The target is a cytoplasmic protein from Actinomycetota.

Target sequence, possibly one domain of the protein: MTGLHLSAEELEPVVKRLRRAQGQLTGVLKMIEEGRDCGDVVTQLAAVSKAIDRAGFSMIATGLEQCIQDGEDTTEAKKRLEKLFMSLA

Starting minibinder sequence: SPVEVEFISSLGNEIAIDISRLTDGKGKPYFYAHAFIYNKKLDLTKTVEFDVDAKTLKVTKIWIKGGPVPPEEIAELIAVILKTVKEILAQ

Co-folded model of the target and the binder:
Amino acid sequence: MTGLHLSAEELEPVVKRLRRAQGQLTGVLKMIEEGRDCGDVVTQLAAVSKAIDRAGFSMIATGLEQCIQDGEDTTEAKKRLEKLFMSLA
Amino acid sequence: SPVEVEFISSLGNEIAIDISRLTDGKGKPYFYAHAFIYNKKLDLTKTVEFDVDAKTLKVTKIWIKGGPVPPEEIAELIAVILKTVKEILAQ
């Protein structure tokens, strides 16, 4: 995100959400390999998609929280975060 | 969407479990649980997956990825999963 740099510590919740989604996707691939019902596979794939969206929202929320906490002239960063939020919605 | 449960295990790991009600190819309901295990100090992740028979409430499959998980923690995961499954079925 241009103009807003988040530390590894600030991004930790986002990384955890992504690691969780990655594990779930691996589970979907295992279900396919095992020949499980297609409806079950699609249901879990939808869950993975939602988990990824949550990670994206978490990143945007973290960036906005940092802008508010800093209370400084970060107008361009806030505008870019808003655009990113609209792209996820 | 899955029912989500989060807690800290007795070993200090951050746990996130996603539980979905599914149906096999014969129309039989079962539960699928995906447990995400995160050790913050080691920055280490593990996954345990479970199938639970919806009628008998027995765990029928366990799959572990990312390294061994102590039996005590597996039992803790199962206890939470079965409690949650019972709550889902009571609705």

All structures and binding effects here are model predictions, and experiments might show something different.

What happens when the binder's tyrosine 32 is mutated to isoleucine? The predicted effect is strongly negative. From strand 3, Tyr32 rests against the target's Met31 and Gln44, and with isoleucine the model finds no reliable binding arrangement. The shorter, branched side chain probably cannot fill the ring's space. The starting sequence remains the working design, the best so far, on which each new design is built and judged.

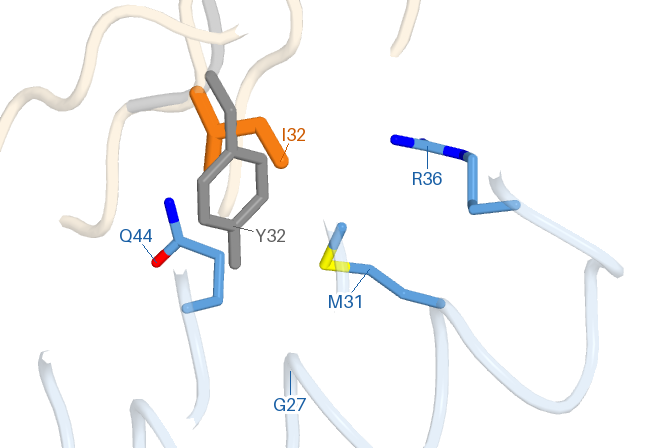
Tyrosine 32 to isoleucine, with the old side chain gray, the new one orange, and target Gly27, Met31, Arg36 and Gln44 blue. Throughout, dashed lines are the polar contacts of just the one model drawn; the text counts only contacts that most of the models share.

How does mutating glutamate 14 to lysine affect the binder? This design is predicted to bind far more weakly. Glu14, on strand 2, forms a salt bridge with the target's Lys16. Reversing its charge leaves the binder's placement uncertain, plausibly because an attraction becomes a repulsion.

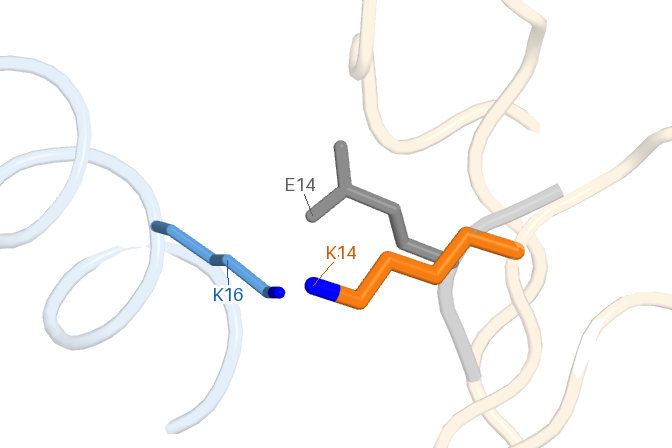
Glutamate 14 to lysine, beside target Lys16.

What comes of pairing tyrosine 38 to isoleucine with lysine 65 to alanine? The design ranks much lower. The binder's Tyr38, on strand 3, lies against target Lys16, and its Lys65, on strand 5, against target Thr26. With both side chains shortened, no dependable complex emerges, and neither mutation can be blamed alone.

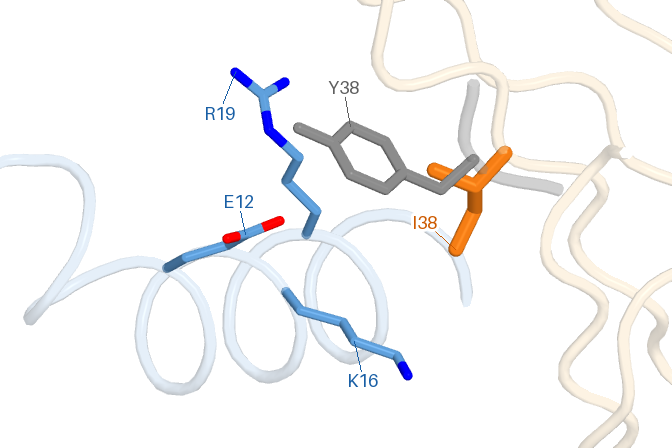
Tyrosine 38 to isoleucine, with target Glu12, Lys16 and Arg19.

What if glutamate 4 to glycine is combined with isoleucine 17 to tryptophan? By the model, binding becomes far less likely. Glu4, on binder strand 1, bridges to the target's Arg20 and Arg54, while Ile17, on strand 2, only grazes that Arg20. The new design has no clear docking position, which could reflect lost charge pairs, a strand loosened by glycine, or tryptophan's bulk.

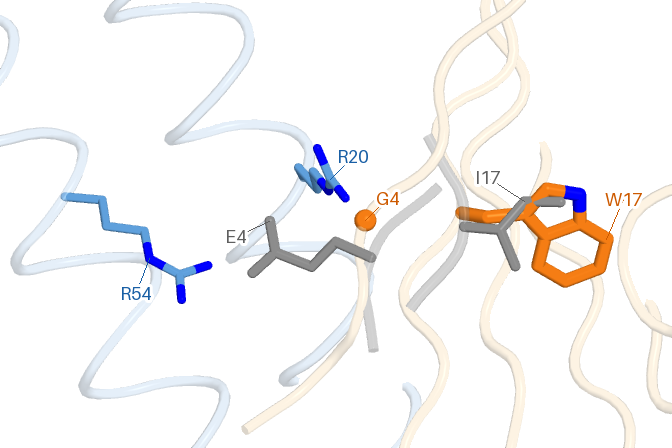
Glutamate 4 to glycine and isoleucine 17 to tryptophan, with target Arg20 and Arg54.

How does the binder fare with tyrosine 30 to asparagine and glutamate 49 to tyrosine? It is predicted to bind much more tightly. On strand 3, Asn30 gives up the tyrosine's hydrogen bond to target Asp40. On strand 4, position 49 trades a salt bridge with target Lys30 for a ring that covers target Gly23 and Gly27 and hydrogen-bonds to the Gly23 backbone, a bond the binder's His34 loses. Glycines leave a helix surface open, which probably suits a flat ring, though this design alone cannot separate the two mutations. Both enter the working design.

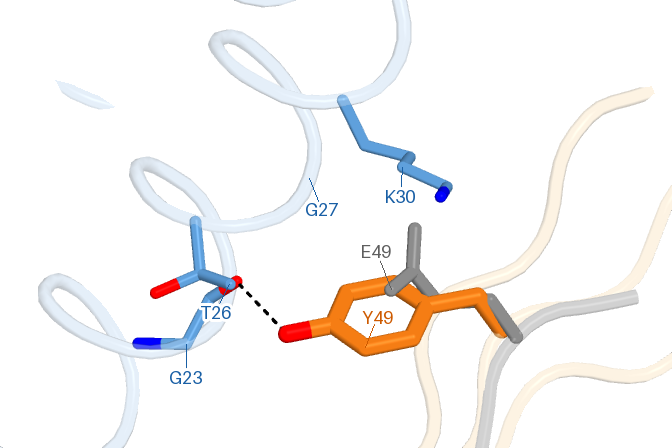
Glutamate 49 to tyrosine, with target Gly23, Thr26, Gly27 and Lys30.

What does leucine 22 to arginine do? The result is expected to be a much weaker binder. Leu22, on strand 2, sits against the target's Asp40. Although arginine could in principle pair with that acid, the model can no longer place the binder with confidence, so leucine stays.

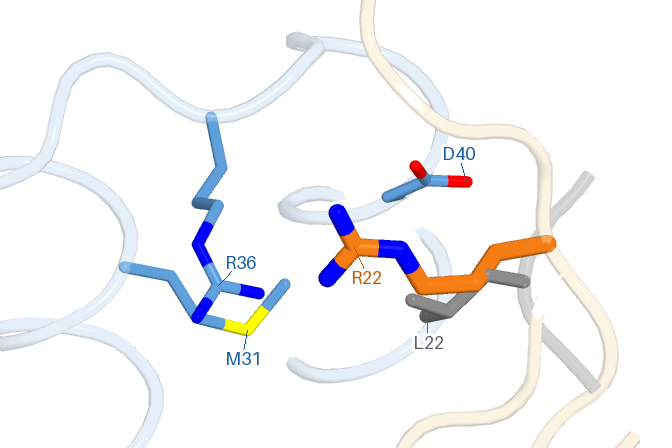
Leucine 22 to arginine, near target Met31, Arg36 and Asp40.

And glutamate 14 to isoleucine? The predicted effect is large and negative. Isoleucine generally suits a strand, but it cannot form the salt bridge to target Lys16, and the modelled complex becomes uncertain. Since both a neutral and a positive replacement do badly, the negative charge itself seems to matter.

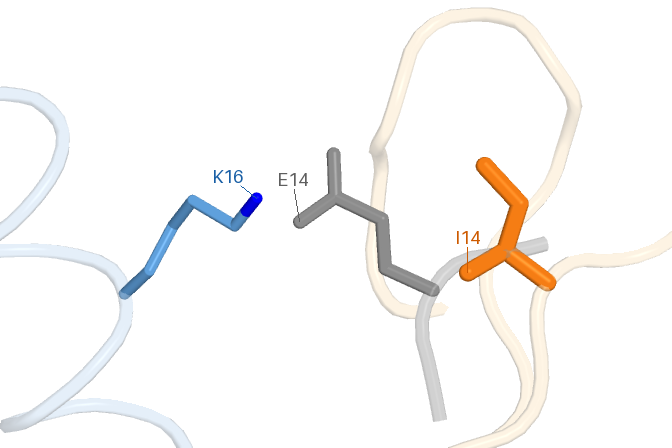
Glutamate 14 to isoleucine, beside target Lys16.

Where does threonine 45 to aspartate leave the design? It ranks higher. Thr45, on binder strand 4, hardly reaches the target's Arg19, whereas Asp45 lies against it and forms a salt bridge, the likely source of the gain. The binder's Asp43 loses its own bridge to that arginine, while its Phe36, Lys40 and Thr47 pick up contacts with target Lys16, Glu12 and Gly23, respectively. Asp45 joins the working design.

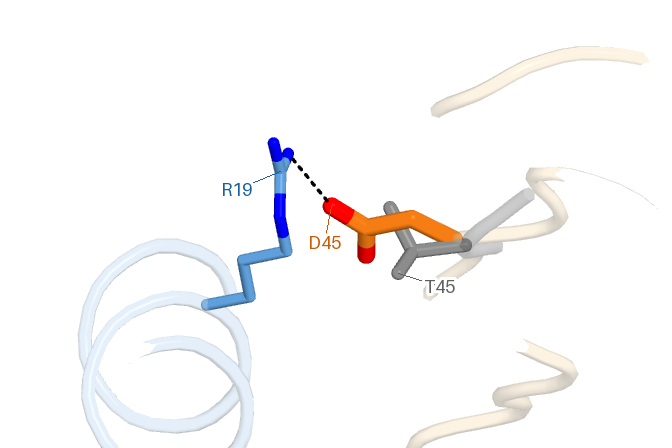
Threonine 45 to aspartate, beside target Arg19.

What follows from changing asparagine 30 back to tyrosine? Predicted binding is about the same. Tyr30 regains its hydrogen bond to target Asp40, but the binder's Asp24 loses a backbone hydrogen bond to the same residue. This suggests that Tyr49 supplies the benefit of the earlier pair. The working design keeps Asn30.

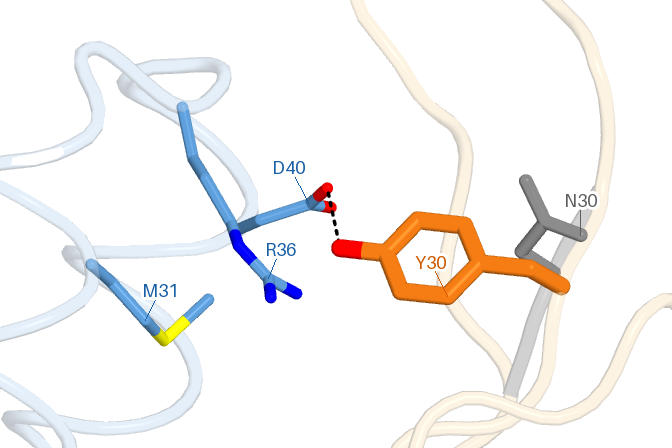
Asparagine 30 to tyrosine, with target Met31, Arg36 and Asp40.

How does the model respond to aspartate 51 to asparagine? It predicts weaker binding. Asp51, on binder strand 4, makes a salt bridge with Arg36 in a target loop, which Asn51 merely brushes. The two side chains are nearly the same size, so the loss points to charge, and Asp51 is retained.

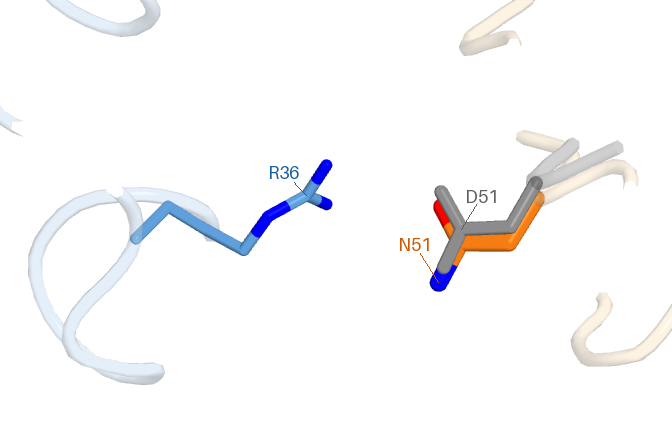
Aspartate 51 to asparagine, beside target Arg36.

What is the effect of tyrosine 38 to glutamine together with aspartate 45 to valine? This design is far less likely to bind, by the model. In the working design, Tyr38 hydrogen-bonds to target Glu12 and lies across it and Lys16, while Gln38 only skims the target's Lys16 and Arg19. Val45, for its part, loses the salt bridge to Arg19. Both mutations thin the contact with one helical stretch, and their shares of the damage are unknown.

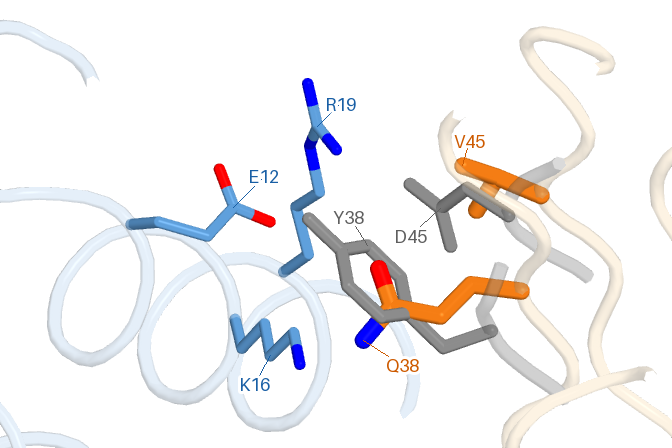
Tyrosine 38 to glutamine and aspartate 45 to valine, with target Glu12, Lys16 and Arg19.

What about glutamate 6 to threonine? The predicted effect is neutral. Position 6, on binder strand 1, loses its salt bridge to target Arg20, and the binder's Glu4 loses its bridge to target Arg54. Arg20 still has the binder's Glu4 and Asp18 as partners, which may explain the tolerance. The mutation is not carried forward.

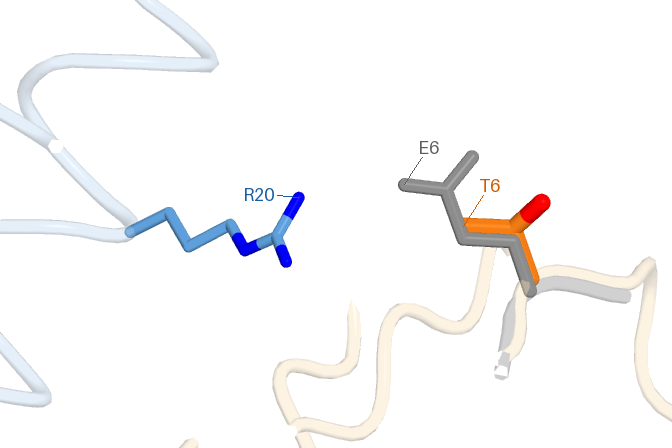
Glutamate 6 to threonine, beside target Arg20.

How does aspartate 45 to glutamate compare? It ranks level with the working design, which keeps aspartate. The longer acid makes the same close contact and salt bridge with target Arg19, so charge appears to count for more than exact length here.

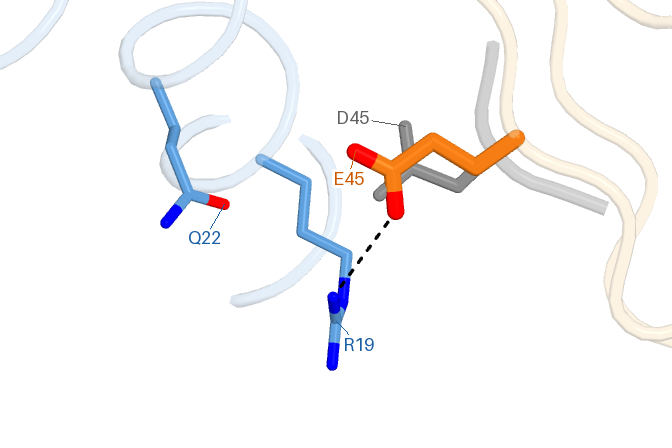
Aspartate 45 to glutamate, with target Arg19 and Gln22.

What happens with lysine 61 to methionine? A far weaker binder is expected. Lys61, on strand 5, forms a salt bridge with the target's Glu34 while sitting near the like charge of its Arg36. Methionine removes that possible repulsion but makes no lasting contact with the target, and the binder's Phe36 and Thr47 lose contacts too. The bridge seems to be worth more than the repulsion costs.

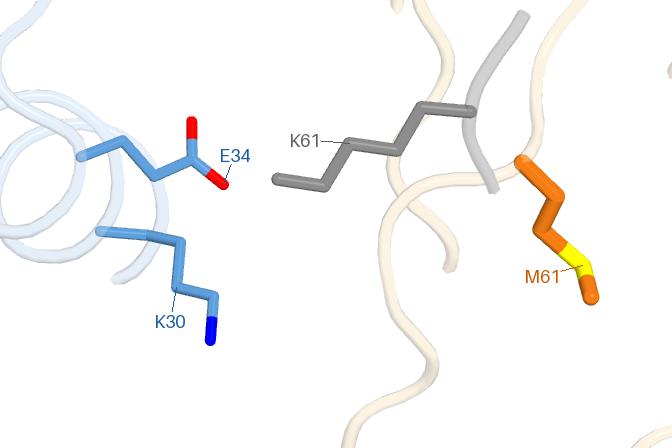
Lysine 61 to methionine, with target Lys30 and Glu34.

What does leucine 22 to arginine do now that the binder carries Asp45? It is again predicted to bind much more weakly. This time the model does settle on a complex, in which Arg22 touches target Asp40 without forming a salt bridge. The binder's Asp24 loses its backbone hydrogen bond to Asp40, hinting at a disturbed loop, though the contacts hardly account for so large a drop.

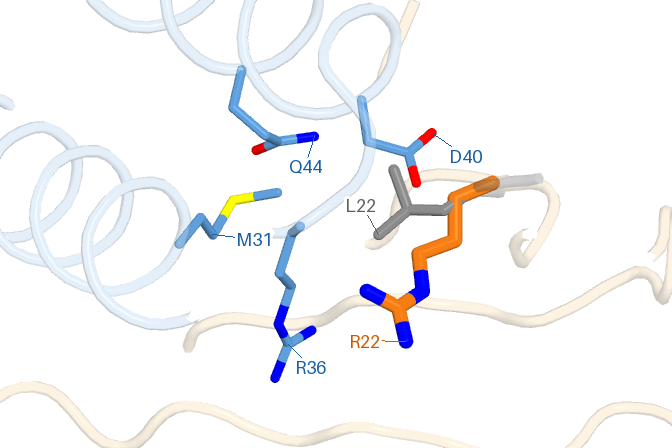
Leucine 22 to arginine, with target Met31, Arg36, Asp40 and Gln44.

How does a design with proline 2 to phenylalanine fare? It is about as likely to bind, by the model. Pro2, in a loop at the start of the binder, rests on target Ala47, and the larger phenylalanine makes only glancing contact there. This spot appears to contribute little, and proline stays.

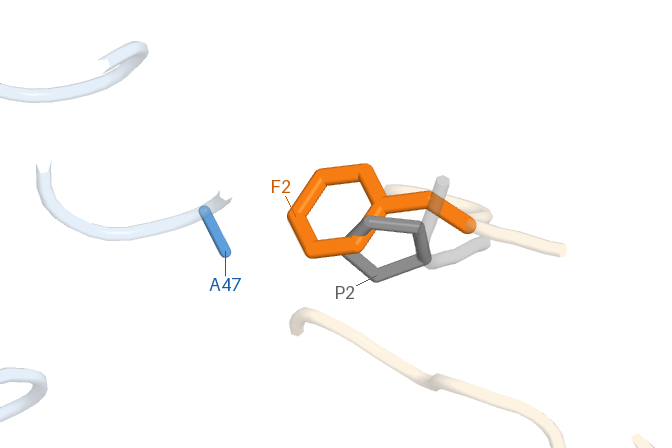
Proline 2 to phenylalanine, beside target Ala47.

What results from threonine 47 to asparagine? The predicted effect is positive. Thr47, on binder strand 4, sits against target Gly23, which Asn47 scarcely touches, so its own contacts do not explain the gain. The benefit may be indirect, since the binder's His34, Tyr38 and Tyr49 add contacts with target Gly23, Arg19 and Thr26, respectively, while its Lys65 leaves Thr26. Asn47 becomes part of the working design.

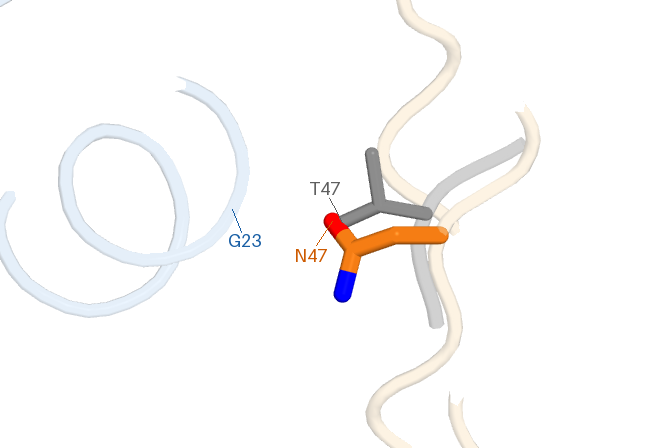
Threonine 47 to asparagine, beside target Gly23.

What if aspartate 18 to serine accompanies tyrosine 49 to tryptophan? The ranking is essentially unchanged. Ser18, on binder strand 2, gives up a salt bridge to target Arg20. Trp49 covers the target's Gly23, Thr26 and Gly27 as tyrosine does, and keeps the hydrogen bond to the Gly23 backbone. Both mutations may be harmless, or their effects may cancel, and neither is kept.

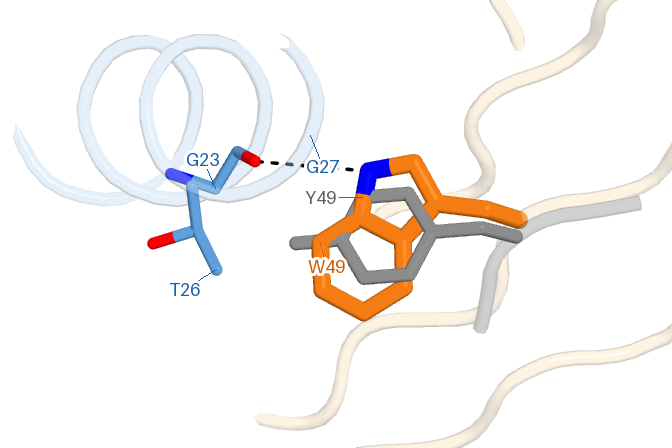
Tyrosine 49 to tryptophan, with target Gly23, Thr26 and Gly27.

How does lysine 40 to aspartate affect the binder? It is predicted to bind about as tightly as before. Lys40 touches the target's Glu12, and aspartate holds that contact while bringing two negative charges together. The binder loop that carries it may be flexible or exposed enough to soften the repulsion. The working design retains lysine.

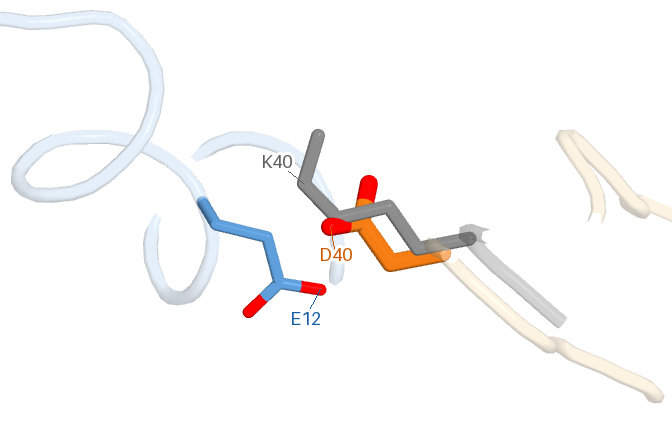
Lysine 40 to aspartate, beside target Glu12.

The best design overall carries tyrosine 30 to asparagine, threonine 45 to aspartate, threonine 47 to asparagine and glutamate 49 to tyrosine. It ranks far higher than the starting design, and the model is confident of its interface.

Its sequence is: SPVEVEFISSLGNEIAIDISRLTDGKGKPNFYAHAFIYNKKLDLDKNVYFDVDAKTLKVTKIWIKGGPVPPEEIAELIAVILKTVKEILAQ

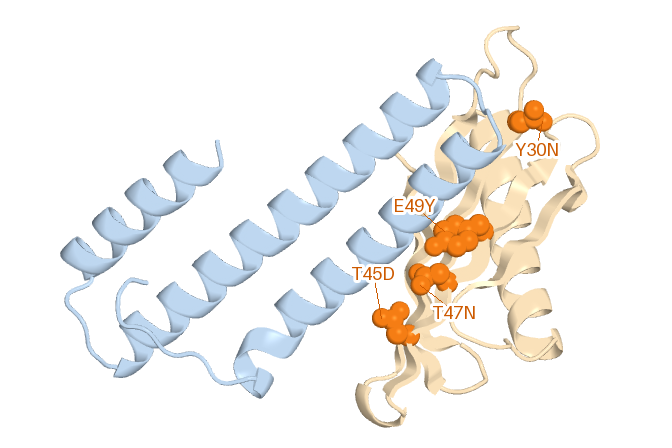
The whole final complex, with the target pale blue, the binder pale orange, and side chains that differ from the start as orange spheres.

Against this target, the predictions favor a sheet that lays aromatic side chains on the helices. At binder position 49, they favor tyrosine, or possibly tryptophan, to cover target Gly23 and Gly27 and donate a hydrogen bond to the backbone. They also favor Tyr32 against target Met31 and Gln44, leucine at 22, and asparagine over threonine at 47. The binder's Tyr38 spans target Glu12, Lys16 and Arg19, although the evidence for it comes only from paired mutations.

Around these rings, the predictions favor specific charge pairs: binder Glu14 with target Lys16, either acid at 45 with target Arg19, Asp51 with target Arg36, and Lys61 with target Glu34. Binder positions 2, 6, 30 and 40 tolerate the alternatives tried, and target Arg20 seems able to spare one of its acidic partners. The changes to avoid, by the model, are removing the charge at binder positions 14, 51 or 61, replacing the ring at 32 with isoleucine, and putting arginine at 22 merely because a target acid lies nearby.